The target is a DUF433 domain-containing protein.

Target sequence: MKWRDRVATDLSICHGKACIKGTRIMVSVILDNLAAQVSEAEILASYPTLTSEDILAAISYGAELAREQVILLPLPV

Starting nanobody, numbered sequentially along the chain: QVQLQESGGGLVQAGGSLRLSCTASGRDLSRASMGWFRQAPGKEREFVATVDSSGSSTDYADSVKGRFTISRDNAKNTVYLQMNSLKPEDTAVYYCAATYTRYYFSEDAAIYWGQGTQVTVSS

Predicted starting complex, target first:
């Protein structure tokens, strides 16, 4: 619920990709940095328009996508 | 405290060459994409070149294709930009940048930035 207040998919801002509202920062950018083990503190320092709540919103959005979508995995070769 | 430090800028005559280097400290960037942006006086910063973490996938702005070559040495935590056939239009401050974002290299996606190195190409 809280991520819906912070994440938008506006074609004019992020080319239809999910972004943090009021910024040009895509949710995928936040998630990719977290996956690279960049700390929350370093993310907030590098993207000063973000808040801790925005990072949580990005994570919650990713969790919602994982629940609602089938991710096709490649067949073993 | 990740720091990107550019070097190799300077003054060169048109038609000449320069090689820029950017060395990272504070973090091993071998899993990041790295690249270069530039900003000419009175203009917005623009993309120049990028190389993926493996060193095998590269992309260039149309204005520099065929003249500039990007490469990297992950053992030295360093990315290079070889600039040949330089034109006065290439005069700018060149910034090194790094991102963990896959499949595109944009100013908004970059997490680490250098302070820039001046390249001046005279007639």
């Amino acid at each position: 619920m809280k991520w819906r207040d912070r994440v938008a998919t506006d074609l004019s801002i992020c080319h239809g990709k999910a972004c943090i509202k009021g910024t040009r920062i895509m949710v995928s950018v936040i998630l990719d940095n977290l996956a690279a083990q960049v700390s929350e503190a370093e993310i907030l320092a590098s993207y000063p328009t973000l808040t801790s709540e925005d990072i949580l919103a990005a994570i919650s959005y990713g969790a919602e996508l994982a629940r609602e979508q089938v991710i096709l995995l490649p067949l073993p070769v | 405290q990740v720091q990107l430090q550019e070097s190799g800028g300077g003054l060169v005559q048109a038609g000449g060459s320069l090689r820029l280097s950017c060395t990272a400290s504070g973090r091993d960037l071998s899993r990041a994409s790295m690249g270069w942006f530039r900003q000419a006086p009175g203009k917005e910063r623009e993309f120049v070149a990028t190389v993926d973490s493996s060193g095998s996938s590269t992309d260039y702005a149309d204005s520099v294709k065929g003249r500039f070559t990007i490469s990297r040495d992950n053992a030295k935590n360093t990315v290079y930009l070889q600039m040949n056939s330089l034109k006065p239009e290439d005069t700018a401050v060149y910034y090194c940048a790094a991102t963990y974002t896959r499949y595109y290299f944009s100013e908004d996606a970059a997490i680490y930035w250098g302070q820039g190195t001046q390249v001046t190409v005279s007639s």

All structures and outcomes here are computed, so every verdict on binding is a prediction rather than a measurement.

The first variant is p.Tyr100Phe + p.Ile111Tyr, both in the nanobody's CDR3 loop. Tyr100 rests against target Ala36 and Val38, while Ile111 sits among target Asn33, Val38, Ser46 and Tyr47 and hydrogen-bonds to Ser46 through its backbone. Predicted affinity falls, and the nanobody cannot be placed reliably. Either the missing hydroxyl at 100 or crowding by a ring at 111 could be responsible.

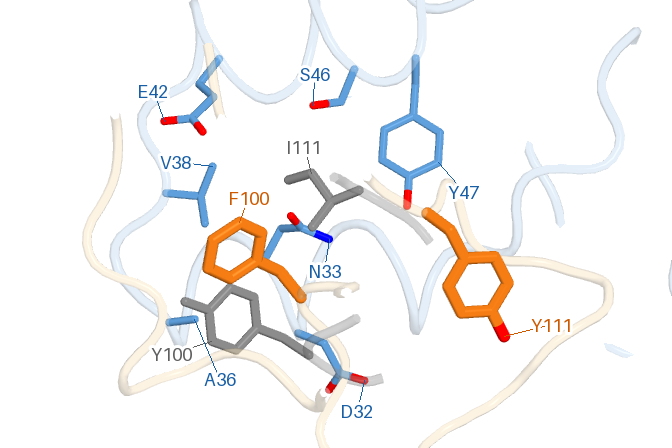
p.Tyr100Phe + p.Ile111Tyr, with old side chains gray, new ones orange and target residues, including Ala36, Val38 and Tyr47, blue. The close-ups each come from a single predicted structure, whose polar contacts are dashed; the description keeps to bonds found in a majority of the models.

The variant p.Thr101Val + p.Ala109Trp + p.Tyr112Arg alters CDR3 residues that respectively touch target Val29, make a backbone hydrogen bond to target Tyr47, and lie against and hydrogen-bond to target Glu42. It is predicted to destabilize the complex severely. No dependable binding geometry emerges, though tryptophan's bulk is one suspect.

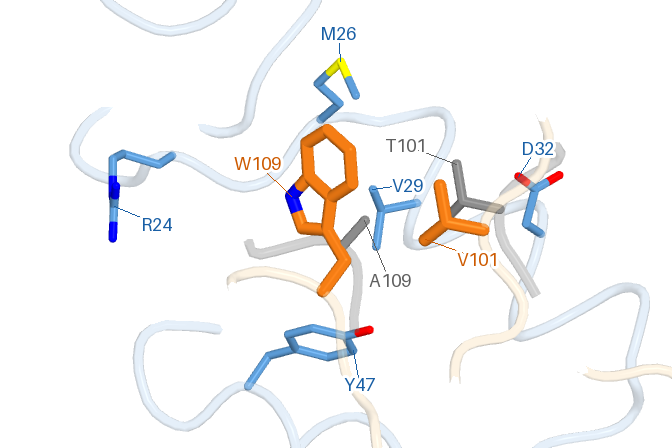
p.Ala109Trp and p.Thr101Val near target Val29 and Tyr47.

In p.Tyr100Gly + p.Arg102Pro + p.Tyr104Phe, the original CDR3 residues meet target Ala36 and Val38, graze target Asp32, and contact target Met26, respectively. The combination is predicted to be very damaging. Its placement is uncertain, but glycine removes a packing surface and proline restricts the backbone, so either could disturb the loop.

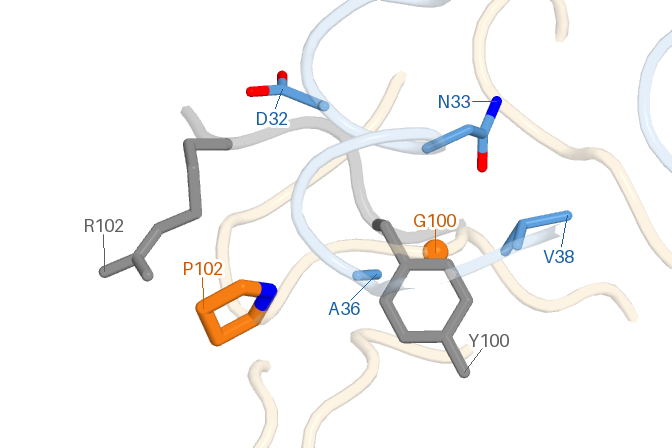
p.Tyr100Gly and p.Arg102Pro laid onto the earlier design's pose, near target Asp32, Ala36 and Val38.

Next, p.Ile111His + p.Tyr112Lys replaces the isoleucine nestled by target Val38 and Tyr47 and the tyrosine bonded to target Glu42. Predicted affinity falls, with no trustworthy pose. Lysine could in principle pair with the glutamate, but these more polar residues may pack less well.

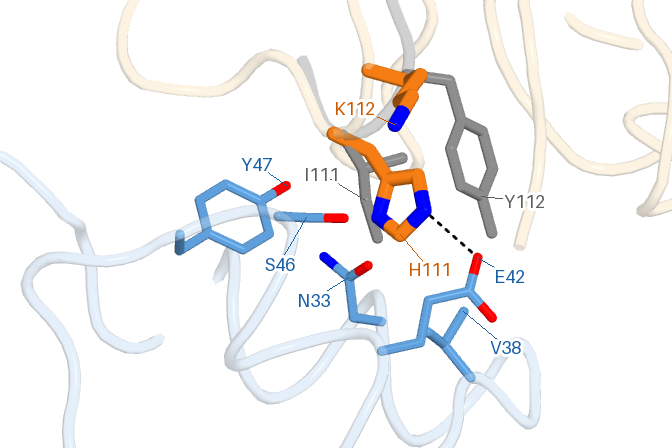
p.Ile111His + p.Tyr112Lys beside target Val38, Glu42 and Tyr47.

With p.Tyr104Ser + p.Ala109Pro, the mutations fall on the ring touching target Met26 and the alanine whose backbone bonds to target Tyr47. The pair is predicted to destabilize the complex. Pro109 keeps that bond and leans on Tyr47, but Ser104 finds no lasting partner. The nanobody shifts and its Asp108 leaves target Arg24, so the added contact may come at the expense of the overall fit.

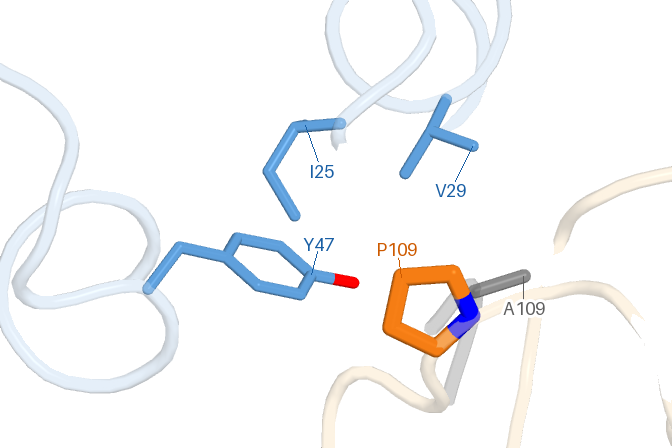
p.Ala109Pro with target Ile25, Val29 and Tyr47.

On its own, p.Tyr100Gly strips away the side chain covering target Ala36 and Val38. Predicted affinity falls sharply, and the binding mode becomes uncertain. The ring probably supplies important nonpolar contact, and glycine may also loosen the loop.

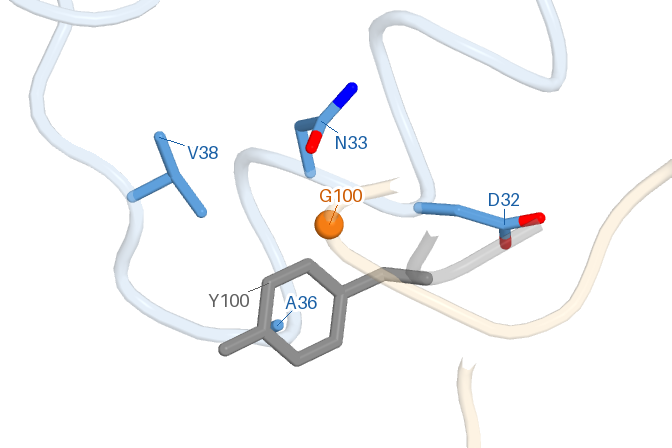
p.Tyr100Gly near target Ala36 and Val38.

The variant p.Thr101Ser + p.Ala109Asp + p.Tyr112Lys revisits the nanobody's contacts with target Val29, Tyr47 and Glu42, respectively. A large destabilization is predicted, without a reliable pose. A charge beside nonpolar Val29 or the loss of the Tyr112 ring could be costly, but the effects cannot be separated.

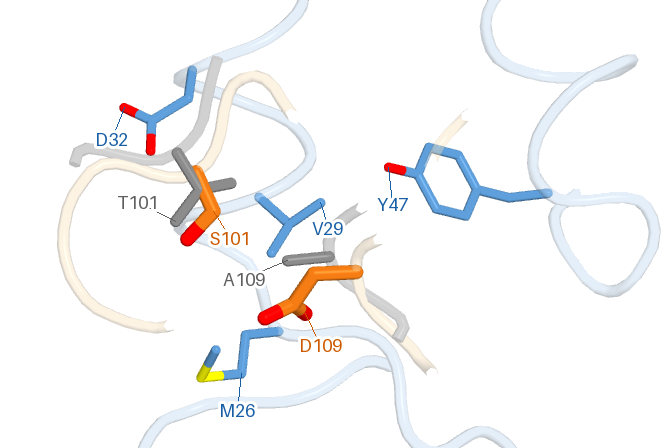
p.Ala109Asp and p.Thr101Ser near target Val29, Asp32 and Tyr47.

In p.Tyr100Phe + p.Asp108Ser + p.Ala110Gly, Tyr100 changes along with CDR3 residues that lie against target Arg24 and brush target Tyr47. This is predicted to be highly damaging, and the nanobody's position is unresolved. Removing an acid beside an arginine may hurt, as may the lost hydroxyl or a more flexible backbone.

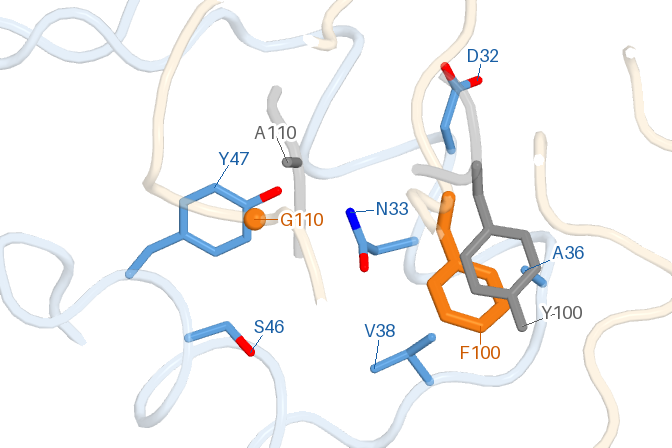
p.Tyr100Phe and p.Ala110Gly near target Ala36, Val38 and Tyr47.

The single mutation p.Tyr104Pro removes the ring that contacts target Met26. It is predicted to be tolerated, with affinity about unchanged, and is not carried forward. Pro104 makes no persistent contact with the target, which suggests that the ring is dispensable.

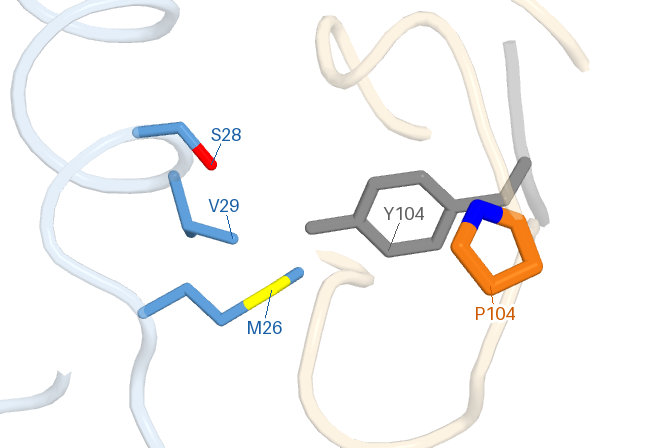
p.Tyr104Pro near target Met26, Ser28 and Val29.

With p.Tyr100Ile, a branched aliphatic side chain replaces the ring over target Ala36 and Val38. Predicted affinity falls steeply, and no convincing pose remains. Since both glycine and isoleucine fare badly, the site seems to need tyrosine's shape or hydroxyl as well as nonpolar bulk.

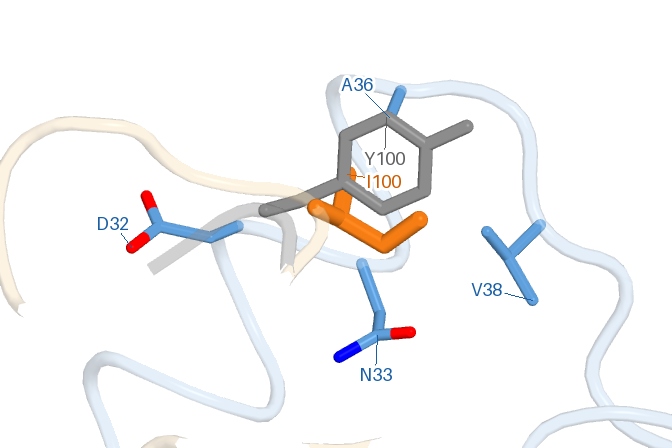
p.Tyr100Ile beside target Ala36 and Val38.

The variant p.Arg27Tyr + p.Thr101Ala + p.Tyr112Leu reaches into CDR1, where Arg27 hydrogen-bonds to the backbone of target Ala36, and also alters the contacts with target Val29 and Glu42. It is predicted to destabilize the complex greatly. The new contacts are uncertain, though leucine cannot reproduce the hydrogen bond from Tyr112.

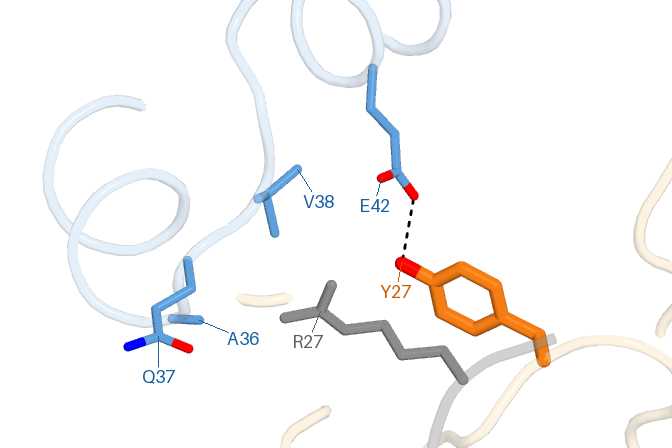
p.Arg27Tyr near target Ala36, Gln37 and Glu42.

Alone, p.Thr101Ser removes a methyl group from the residue resting on target Val29. Predicted affinity rises, and this becomes the best design so far. Ser101 only grazes target Val29 and Asp32, so its own contacts do not explain the gain; a smaller side chain may let the loop settle better. The earlier loss with this mutation probably came from its companions.

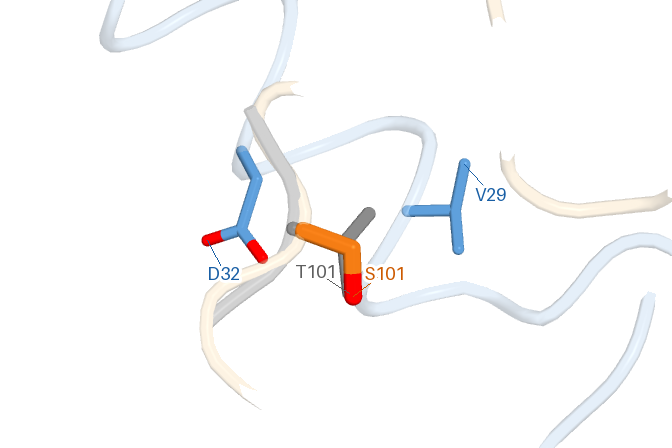
p.Thr101Ser beside target Val29 and Asp32.

On this background comes p.Tyr100Phe + p.Ile111Val. Tyr100 now touches target Asp32 as well as Ala36 and Val38, and Ile111 remains among target Asn33, Val38, Ser46 and Tyr47. The pair is predicted to be damaging and yields no reliable pose. Even these small trims may spoil a close fit, although neither is tested alone.

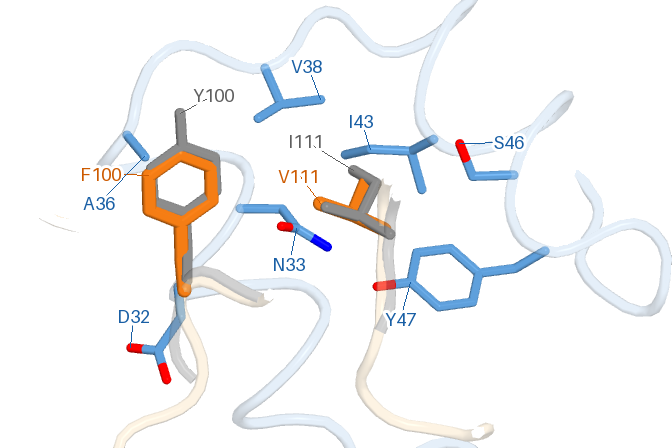
p.Ile111Val + p.Tyr100Phe near target Asp32, Val38 and Tyr47.

The variant p.Tyr104Pro + p.Ala110Val changes the tyrosine on target Met26 and the alanine just within reach of target Tyr47. It is predicted to stabilize the complex, and both mutations join the best design so far. Pro104 has no lasting target contact and Val110 only brushes Tyr47, but nanobody Tyr103 now lies against Met26. A subtle reshaping of the loop may be the reason. Proline alone was neutral before Ser101 was present, so the gain may involve valine or the combination.

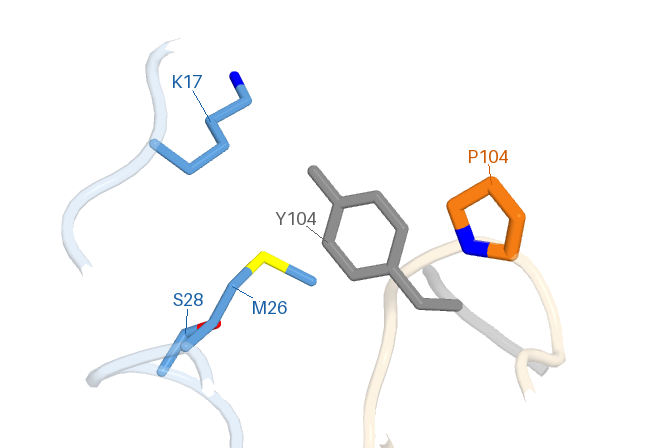
p.Tyr104Pro near target Lys17, Met26 and Ser28.

In p.Asp108Glu + p.Tyr112Ala, the aspartate starts in a salt bridge with target Arg24 and the tyrosine in a hydrogen bond with target Glu42. Predicted affinity falls. Glu108 keeps the salt bridge, whereas Ala112 loses touch with the target. Nanobody Arg27 trades the backbone of Ala36 for Glu42, and nanobody Tyr100 and Arg102 lose target Asp32. New contacts, including nanobody Arg31 to target Ala36, apparently fail to compensate, and the missing ring is the likelier cause.

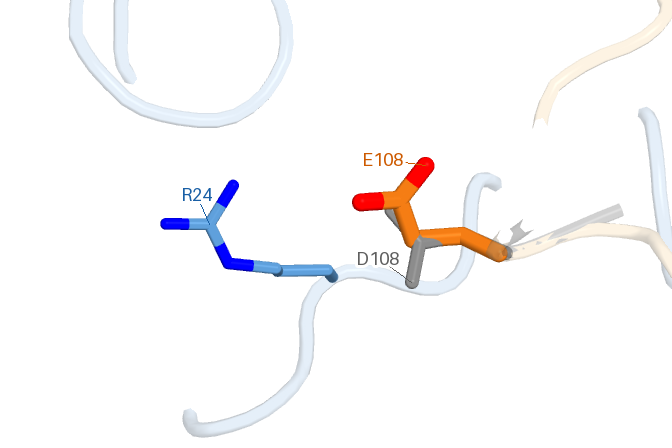
p.Asp108Glu beside target Arg24.

Next, p.Arg27Gln + p.Ile111Tyr + p.Tyr112Asn replaces the residues bonded to target Ala36, Ser46 and Glu42, respectively. The predicted damage is severe, and the nanobody has no well-defined placement. The shorter amides may not reach their partners, and tyrosine may crowd position 111.

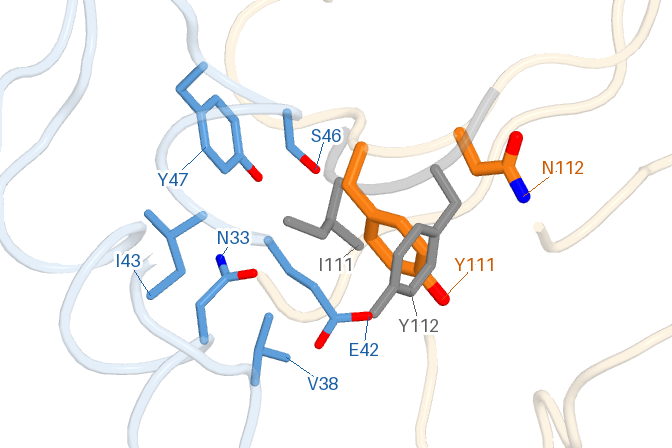
p.Ile111Tyr and p.Tyr112Asn near target Glu42, Ser46 and Tyr47.

With p.Arg27Ile + p.Ala109Asn, the original residues hydrogen-bond to target Ala36 and Tyr47, respectively. Predicted affinity falls a long way. Asn109 keeps the backbone bond and reaches target Val29, but Ile27 makes no sustained contact. Nanobody Arg102 also loses its bond to target Asp32, and nanobody Ile111 its packing against target Ser46. Losing the long hydrogen-bond donor at 27 plausibly loosens the interface, though asparagine may contribute.

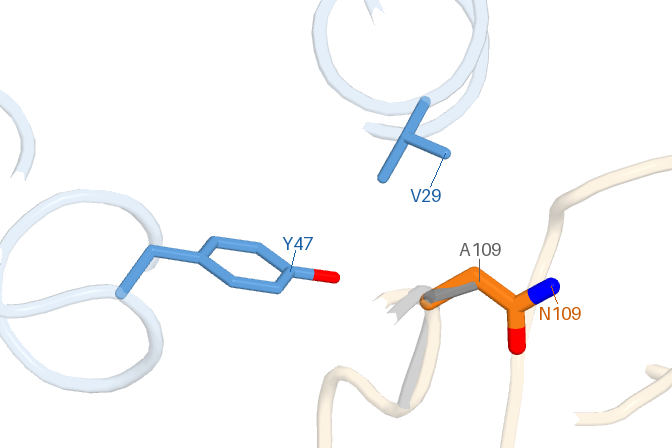
p.Ala109Asn with target Val29 and Tyr47.

The variant p.Arg102Lys + p.Val110Pro alters an arginine whose backbone bonds to target Asp32 and a valine that skims target Tyr47. It is predicted to destabilize the complex. Pro110 still skims Tyr47, but Lys102 merely brushes Asp32. Because the lost bond involved the backbone, a change in loop shape from either mutation is a reasonable inference.

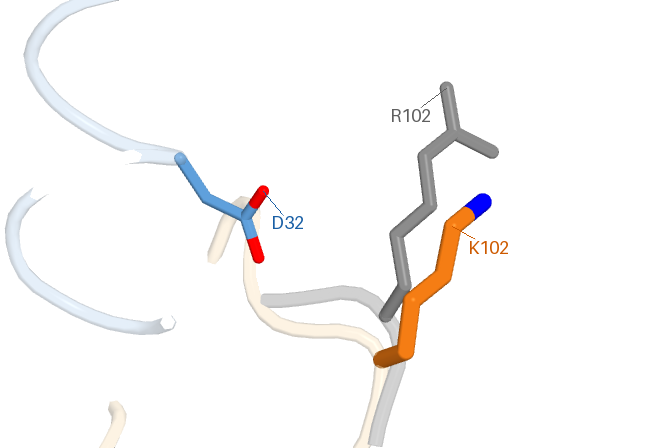
p.Arg102Lys beside target Asp32.

In p.Thr99Ser + p.Tyr103Glu + p.Ala109Thr, all within CDR3, Thr99 has no regular target contact, Tyr103 lies against target Met26 and Ser28, and Ala109 bonds to target Tyr47. The combination is predicted to be advantageous and is carried forward. Ser99 still has no lasting partner. Glu103 keeps the tyrosine's contacts, forms a salt bridge with target Lys17 and hydrogen-bonds to Ser28. Thr109 retains the backbone bond and reaches target Val29. Elsewhere, nanobody Arg27 pairs with target Glu42, and nanobody Ser101 settles against Val29 and bonds to target Asp32, which Tyr100 releases. Better charge pairing and closer packing probably help, but no single mutation can be credited.

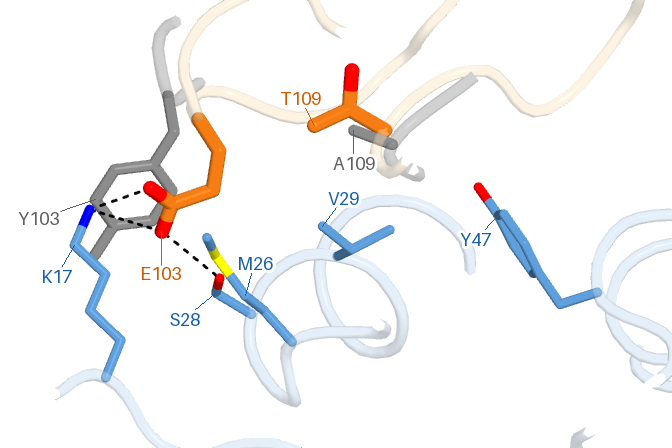
p.Tyr103Glu and p.Ala109Thr with target Lys17, Ser28, Val29 and Tyr47.

The best design overall carries p.Thr99Ser + p.Thr101Ser + p.Tyr103Glu + p.Tyr104Pro + p.Ala109Thr + p.Ala110Val. Its predicted affinity is far above that of the starting nanobody, although the modelled interface is only moderately certain.

Final sequence: QVQLQESGGGLVQAGGSLRLSCTASGRDLSRASMGWFRQAPGKEREFVATVDSSGSSTDYADSVKGRFTISRDNAKNTVYLQMNSLKPEDTAVYYCAASYSREPFSEDTVIYWGQGTQVTVSS

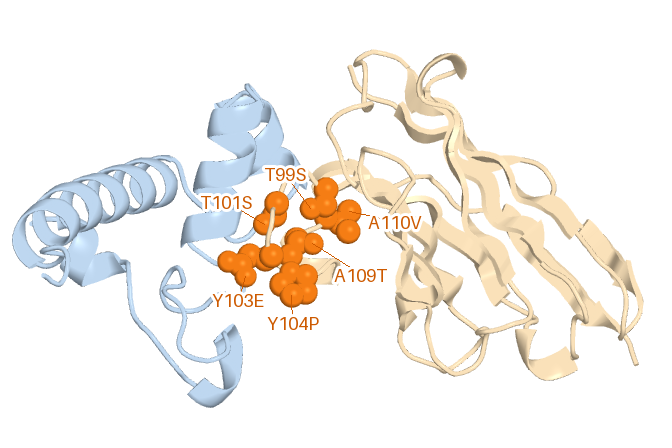
The final complex, with the target pale blue, the nanobody pale orange and side chains that differ from the start as orange spheres.

Against this target, the predictions favor an interface carried by CDR3, with support from Arg27 in CDR1. They favor tyrosine at 100 over target Ala36 and Val38, isoleucine at 111 beside target Val38 and Tyr47, tyrosine at 112 against target Glu42, and arginine at 27 reaching Glu42 and the backbone of target Ala36 and Gln37. Every variant altering one of these has lower predicted affinity, though only position 100 is tested alone.

Around that core, the favored design has a small serine at 101, acids at 103 and 108 facing target Lys17 and Arg24, and compact threonine and valine at 109 and 110. Position 104 does not need a ring and accepts proline. The predictions argue against glycine or isoleucine at 100 and, less firmly, against bulky or charged residues at 109 and loop changes that break the backbone hydrogen bonds to target Asp32, Ser46 and Tyr47.